# Mutating a minibinder against bacterial ElaA

The target, the bacterial protein ElaA: MTWAIAEAATDDDRAACLALRIAVFCGEQGVTREEEIDGLDEGARHLLATVDGAPAGTLRLRFTGEAAKIERVCVARAHRGTGLGAALLREGLRVAAEAGATEARLGAQVAVIPFYERLGFAAHGPEYLDARIPHRDMTRPLP

The starting binder, 63 residues long: SNILVLEVLNKSKKPYFIVAFKLRGTYYITVGDVGFPMEFFLVKKEDFEKKLNELIEFVRARN

Predicted complex (target, then binder):
Amino acid sequence: MTWAIAEAATDDDRAACLALRIAVFCGEQGVTREEEIDGLDEGARHLLATVDGAPAGTLRLRFTGEAAKIERVCVARAHRGTGLGAALLREGLRVAAEAGATEARLGAQVAVIPFYERLGFAAHGPEYLDARIPHRDMTRPLP
Amino acid sequence: SNILVLEVLNKSKKPYFIVAFKLRGTYYITVGDVGFPMEFFLVKKEDFEKKLNELIEFVRARN
């Protein structure tokens, strides 16, 4: 098996990104469609990870000032624990730095904070609920 | 948009999401609770609708 990670360039690529988000966040985690689809997709940049051409993971990048927000990070169940999530995040960080951001930000589900810490993020501030799931904010410098 | 999303309730009123889309010539349909079918595809429109209906019925029959 081989993976590819690239910016979602076509409407079909973006449809695959949304499909992954709905399957993982809405199907597995109980996020409502109204919570998941927030109107910010058209103005954002999206990455699509594929394994043997099939959709496997995605993330969304939004830019505010000098910061890049990394959002909607998910990997299809069959591809978890393979290193794909880390590879996807590293590509997101590379794209954000190339675009001129000096800091990456995300709200991490508490259960996955150690994953982001291994990628250089540090958690700060209190826990909060987002779509009923505990989160903490995390940041790291770029590059 | 080239994506179809259906919210279907099972017998216990639990929501399931059936998601269908096309990527690079391959058609995918999945139910969020069971993950993505890596090799699922539709050759013709008739096959797509038949499979979609089968998944809807599968979900509706679950407890």

The site centers on the target's helical stretch from Asp11 to Glu28, together with Arg33, a strand surface around Leu48 and Pro55, and a loop bearing Ala76 and Arg77. Every structure and outcome here is computed, and none has been measured. Each round mutates the best design so far, called the reference.

## Methionine in place of Ile3, lysine in place of Arg24

In the binder's loops, Ile3 rests against target Leu18 and Ala19, and Arg24 forms a salt bridge with target Asp13. Are these mutations likely to strengthen binding?

No, they are predicted to weaken it greatly. Met3 adds target Ile22 to its contacts, but Lys24 loses the bridge and only grazes target Asp12. The lost bridge may be responsible, though the pair cannot be separated here.

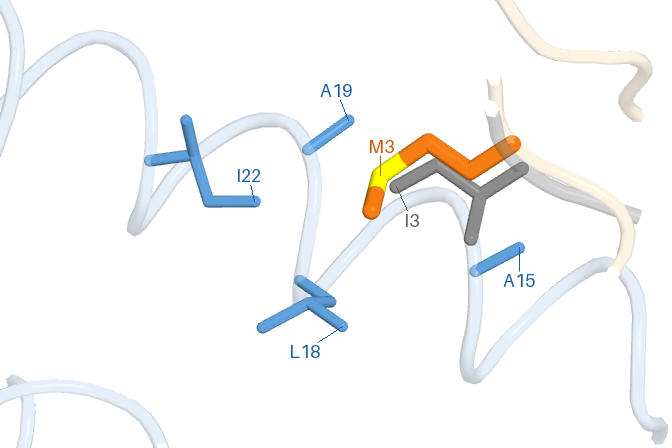
Methionine (orange) in place of Ile3 (gray), with target Leu18, Ala19 and Ile22 (blue). The close-ups each come from a single predicted structure, whose polar contacts are dashed; only those that persist from model to model count as bonds in the text.

## Leucine in place of Arg24

With only Arg24, the partner of target Asp13, replaced, does the binder gain or lose affinity?

It loses a great deal of predicted affinity. Leu24 makes no lasting contact and cannot pair with a carboxylate, which suggests that the starting design relies on the bridge.

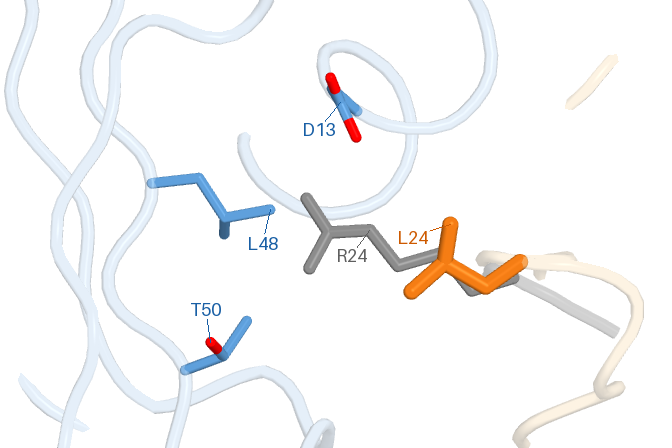
Leucine in place of Arg24, with target Asp13, Leu48 and Thr50.

## Threonine in place of Asn2

Binder loop residue Asn2 hydrogen-bonds to target Asp12. Could threonine weaken the interaction?

Yes, weaker binding is predicted. Thr2 has no stable contact with the target, perhaps because its shorter side chain cannot reach Asp12.

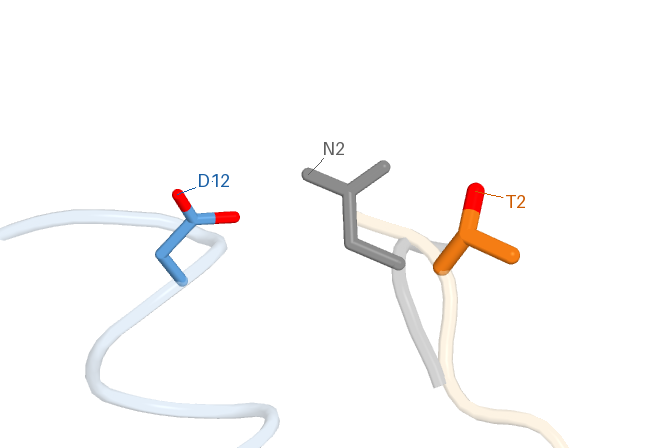
Threonine in place of Asn2, with target Asp12.

## Proline in place of Leu23

Leu23, on the binder's second strand, nestles against target Ala16, Leu48 and Pro55. Is proline likely to strengthen binding?

No, the prediction is far worse and offers no reliable bound arrangement. Proline lacks the backbone NH used in strand pairing, so it may disturb the sheet as well as remove leucine's packing.

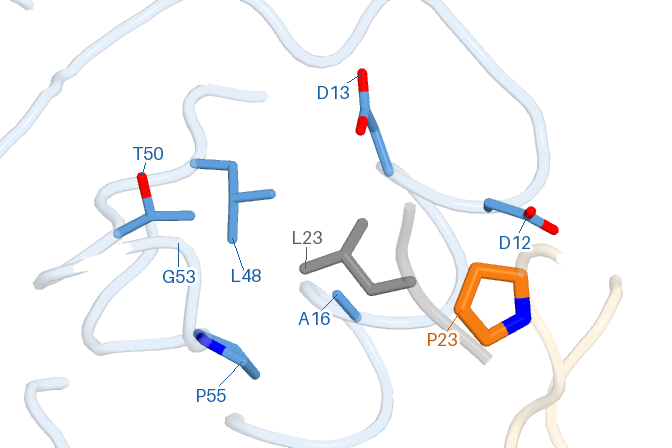
Proline in place of Leu23, overlaid on the earlier design's pose, with target Ala16, Leu48 and Pro55.

## Methionine in place of Phe40

Phe40, on the binder's fourth strand, has no consistent target contact. Does methionine raise or lower affinity?

It raises predicted affinity, and this variant becomes the reference. Met40 lies against target Pro55, while the backbones of binder Asp33 and Met38 gain hydrogen bonds to target Gly27 and Glu28, respectively. A flexible side chain may let the binder settle more snugly than a rigid ring does.

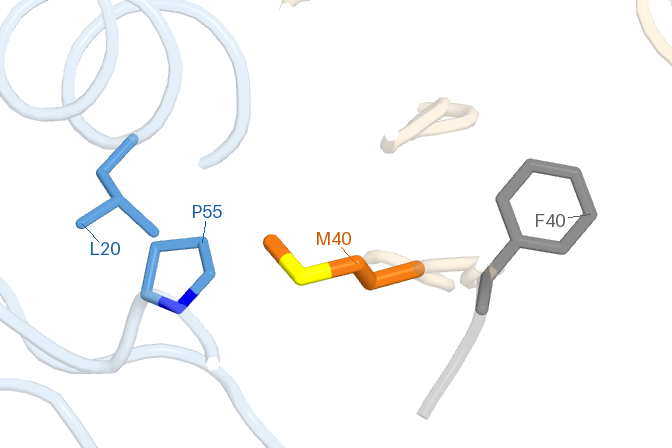
Methionine in place of Phe40, the old binder overlaid on the new pose, with target Leu20 and Pro55.

## Glycine in place of Asp33

Asp33, on the binder's third strand, now shares a backbone hydrogen bond with target Gly27. Could glycine weaken the interaction?

Unlikely; much stronger binding is predicted, and the mutation is carried forward. Gly33 keeps the bond, and contact shifts elsewhere do not explain the gain. Glycine may ease backbone strain or remove an unfavorable charge near target Glu28.

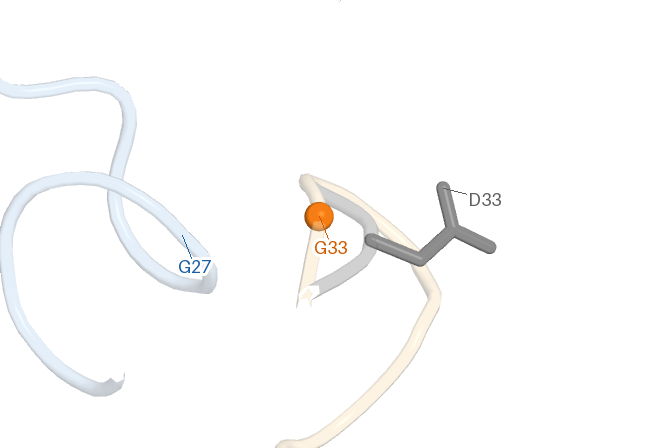
Glycine in place of Asp33, with target Gly27.

## Leucine in place of Tyr28

Tyr28, on the same binder strand, covers target Ala54 and Pro55. Is leucine likely to strengthen binding?

No, it is predicted to do far worse, and the binder can no longer be placed with confidence. This patch may need a broad aromatic ring, which stacks well against proline.

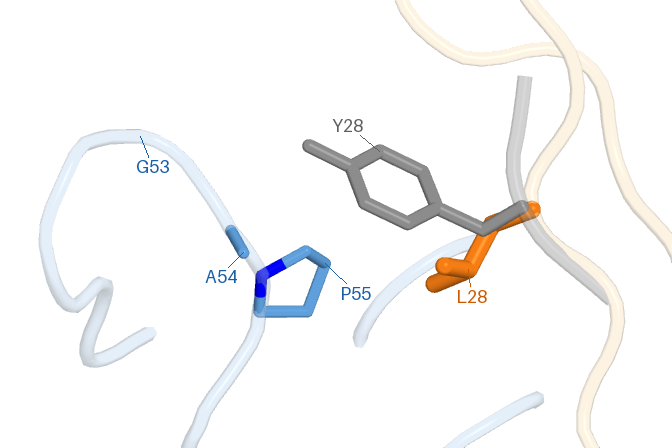
Leucine in place of Tyr28, with target Ala54 and Pro55.

## Arginine in place of Met38

Binder loop residue Met38 touches target Ala23, Glu28 and Ala76, and its backbone bonds to Glu28. Does the arginine variant gain or lose affinity?

Neither; predicted affinity is about the same, and the reference stands. Arg38 only brushes target Arg77, but new contacts, including a bond from binder Phe36's backbone to that residue, may compensate.

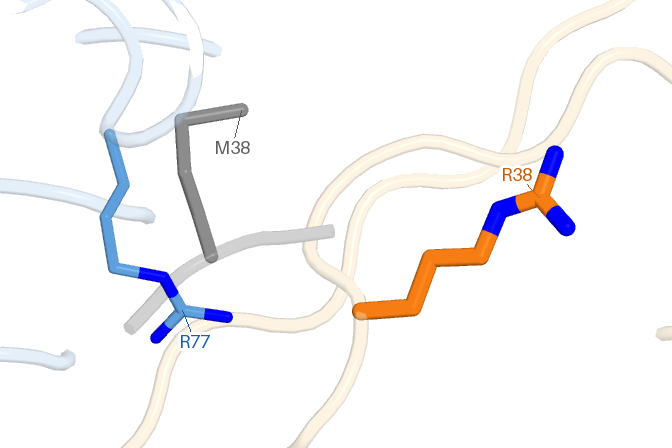
Arginine in place of Met38, the old binder overlaid on the new pose, with target Arg77.

## Serine in place of Val34

Binder loop residue Val34 bonds backbone to backbone with target Gly27. Could serine weaken the interaction?

Unlikely; binding is expected to stay similar, and the reference is unchanged. Ser34 keeps the bond, which needs no side-chain atoms.

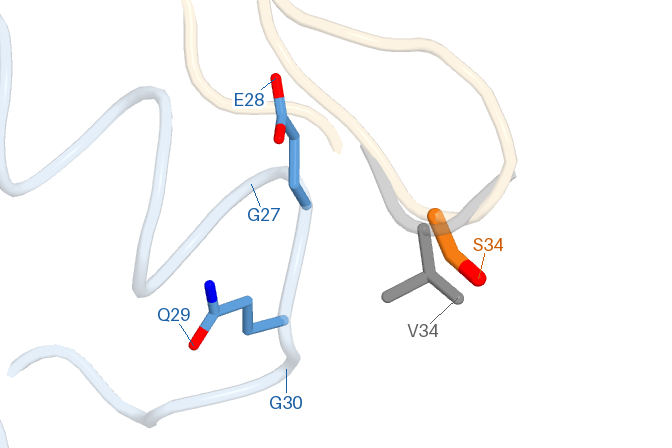
Serine in place of Val34, with target Gly27 and Glu28.

## Proline in place of Gly32

Gly32, on the binder's third strand, just skims target Gly27. Is proline likely to strengthen binding?

No, predicted binding weakens sharply. Pro32 meets target Ala23, but binder Val34 loses its bond to target Gly27, and binder Glu39 approaches the like-charged target Glu28. The rigid ring probably distorts the strand and the following loop.

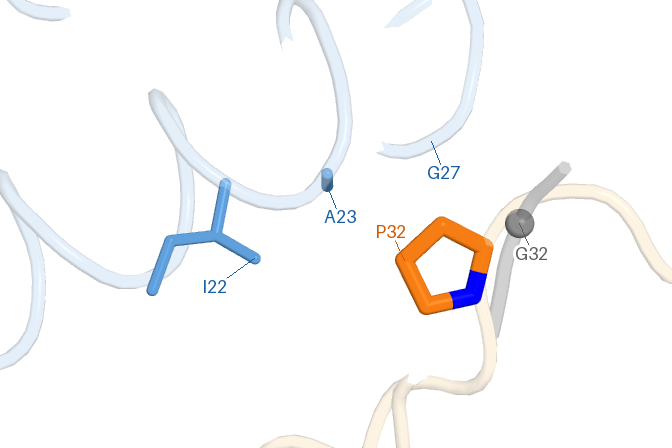
Proline in place of Gly32, with target Ala23 and Gly27.

## Asparagine in place of Val34

Binder Val34 holds target Gly27 through its backbone. Does asparagine add or cost affinity?

Neither, in the prediction, so valine stays. Asn34 preserves the bond while nearby contacts rearrange, again suggesting that the backbone matters most here.

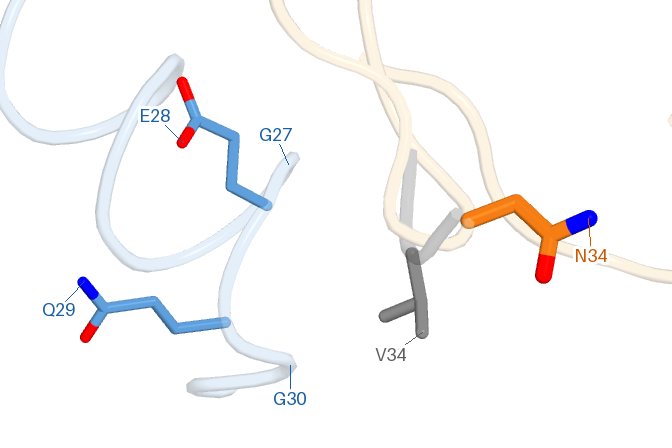
Asparagine in place of Val34, with target Gly27 and Glu28.

## Asparagine in place of Arg24

Binder Arg24 still pairs with target Asp13. Could asparagine weaken the interaction?

Unlikely; modelled binding hardly changes, and the reference stands. Asn24 makes no lasting contact, so the bridge seems dispensable now, possibly because the design carrying Met40 and Gly33 is better anchored elsewhere.

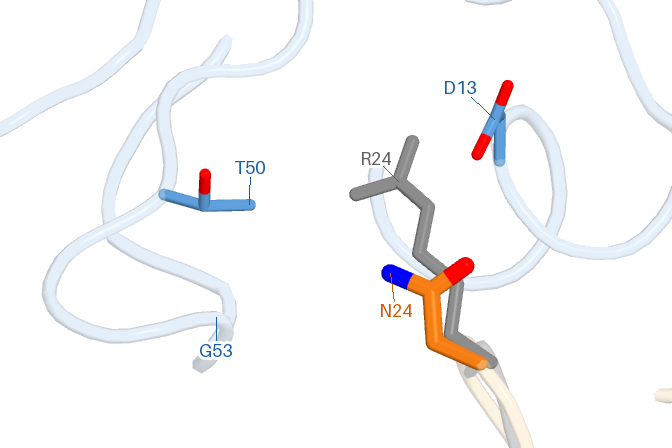
Asparagine in place of Arg24, with target Asp13, Thr50 and Gly53.

## Serine in place of Phe36, leucine in place of Met38

In the binder's loop, Phe36 now only grazes target Glu28, while Met38 engages target Ala23, Glu28 and Ala76. Is this pair likely to strengthen binding?

No, it is predicted to weaken it. Ser36 finds no steady partner, and Leu38 retains only target Ala23. The loop's grip probably loosens, though neither mutation can be blamed alone.

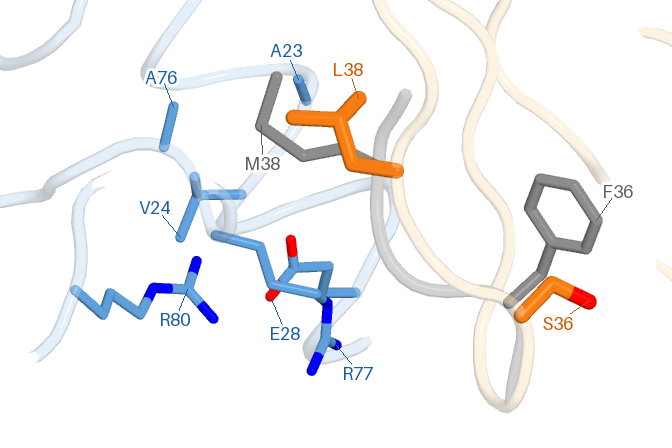
Serine in place of Phe36 and leucine in place of Met38, with target Ala23, Glu28 and Ala76.

## Glutamate in place of Phe17, alanine in place of Lys22

On the binder's second strand, Phe17 leans on target Ile22 and Cys26, and Lys22 brushes target Asp12. Does this variant gain or lose affinity?

Neither; computed affinity is roughly conserved, and the pair is not adopted. Glu17 keeps those contacts, adds target Gly27 and forms a salt bridge with target Arg33, while Ala22 still brushes target Asp12. The bridge may offset the loss of the ring.

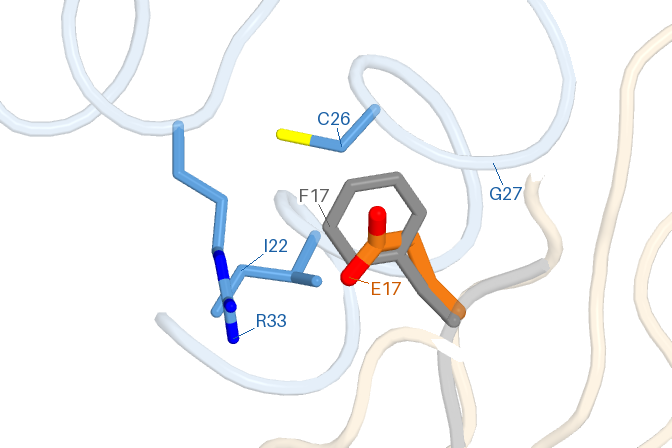
Glutamate in place of Phe17, with target Ile22, Cys26 and Arg33.

## Lysine in place of Thr26, serine in place of Gly32

On the binder's third strand, Thr26 has no regular target contact and Gly32 scarcely reaches target Gly27. Could these mutations weaken the interaction?

Unlikely; stronger binding is predicted, and both enter the reference. Ser32 fits against target Ala23 and Gly27 and hydrogen-bonds to Ala23's backbone, whereas Lys26 finds no stable partner. Serine looks the likelier contributor, but it is not tested alone.

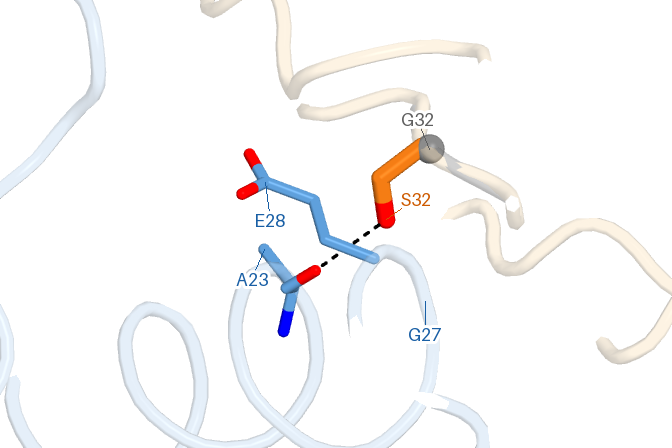
Serine in place of Gly32, with target Ala23 and Gly27.

## Lysine in place of Arg24

Binder Arg24 bridges to target Asp13 in this reference too. Is lysine likely to strengthen binding?

No, it is predicted to be about neutral, so arginine stays. Lys24 keeps the charge but no persistent contact, further evidence that the improved binder can spare the bridge.

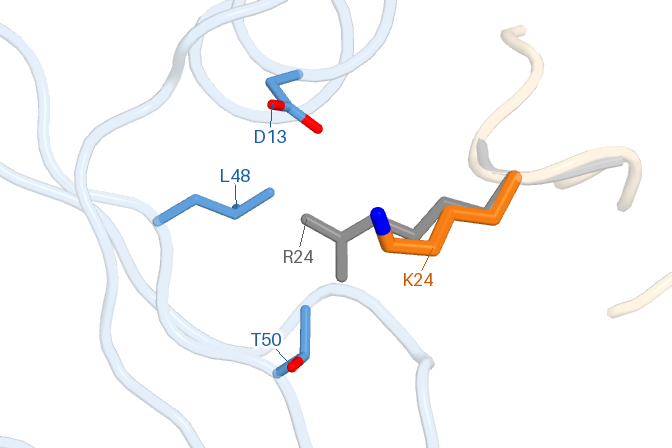
Lysine in place of Arg24, with target Asp13, Leu48 and Thr50.

## Asparagine in place of Ser32

Binder Ser32 bonds to target Ala23's backbone and touches target Gly27. Does asparagine raise or lower affinity?

It lowers predicted affinity greatly. Asn32 keeps the bond but loses the Gly27 contact, and binder Met38 lets go of target Glu28, Ala76 and Arg77. The larger side chain probably displaces the neighboring loop.

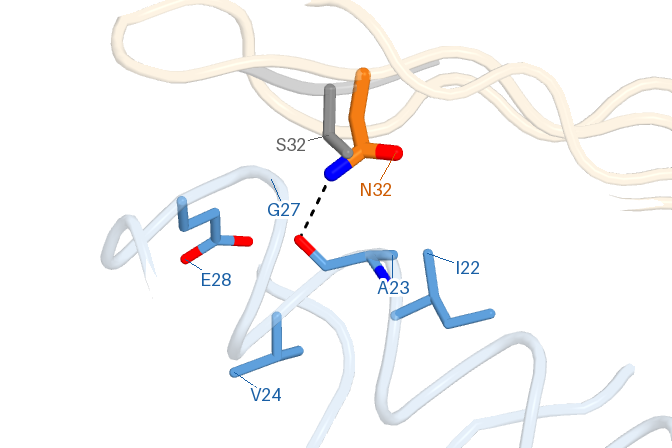
Asparagine in place of Ser32, with target Ala23, Gly27 and Glu28.

## What ElaA wants from a binder

The best design overall: SNILVLEVLNKSKKPYFIVAFKLRGKYYITVSGVGFPMEMFLVKKEDFEKKLNELIEFVRARN

It carries Lys26, Ser32, Gly33 and Met40, and is predicted to bind far better than the start, with a confidently modelled interface.

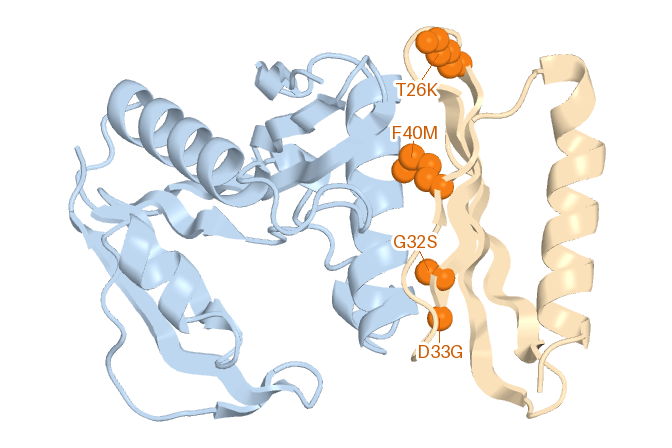
The final complex, with the target pale blue, the binder pale orange and side chains that differ from the start as orange spheres.

The predictions favor a hydrophobic binder face, with Ile3, Val5, Val19 and Phe21 along the target helix, and Leu23, aromatic Tyr28 and flexible Met40 around target Pro55. Near target Ala23 and Gly27, they favor a small hydrogen-bond donor at binder position 32 (seen only alongside Lys26), glycine at 33 and a backbone bond from 34. At the edge, they favor keeping binder Asn2 for target Asp12, while binder Arg24 appears important mainly in the starting design.

Binder positions 17, 22 and 34 tolerate the mutations tried, and 38 accepts arginine. The predictions argue against proline at 23 or 32, asparagine at 32, leucine at 28, and serine at 36 combined with leucine at 38.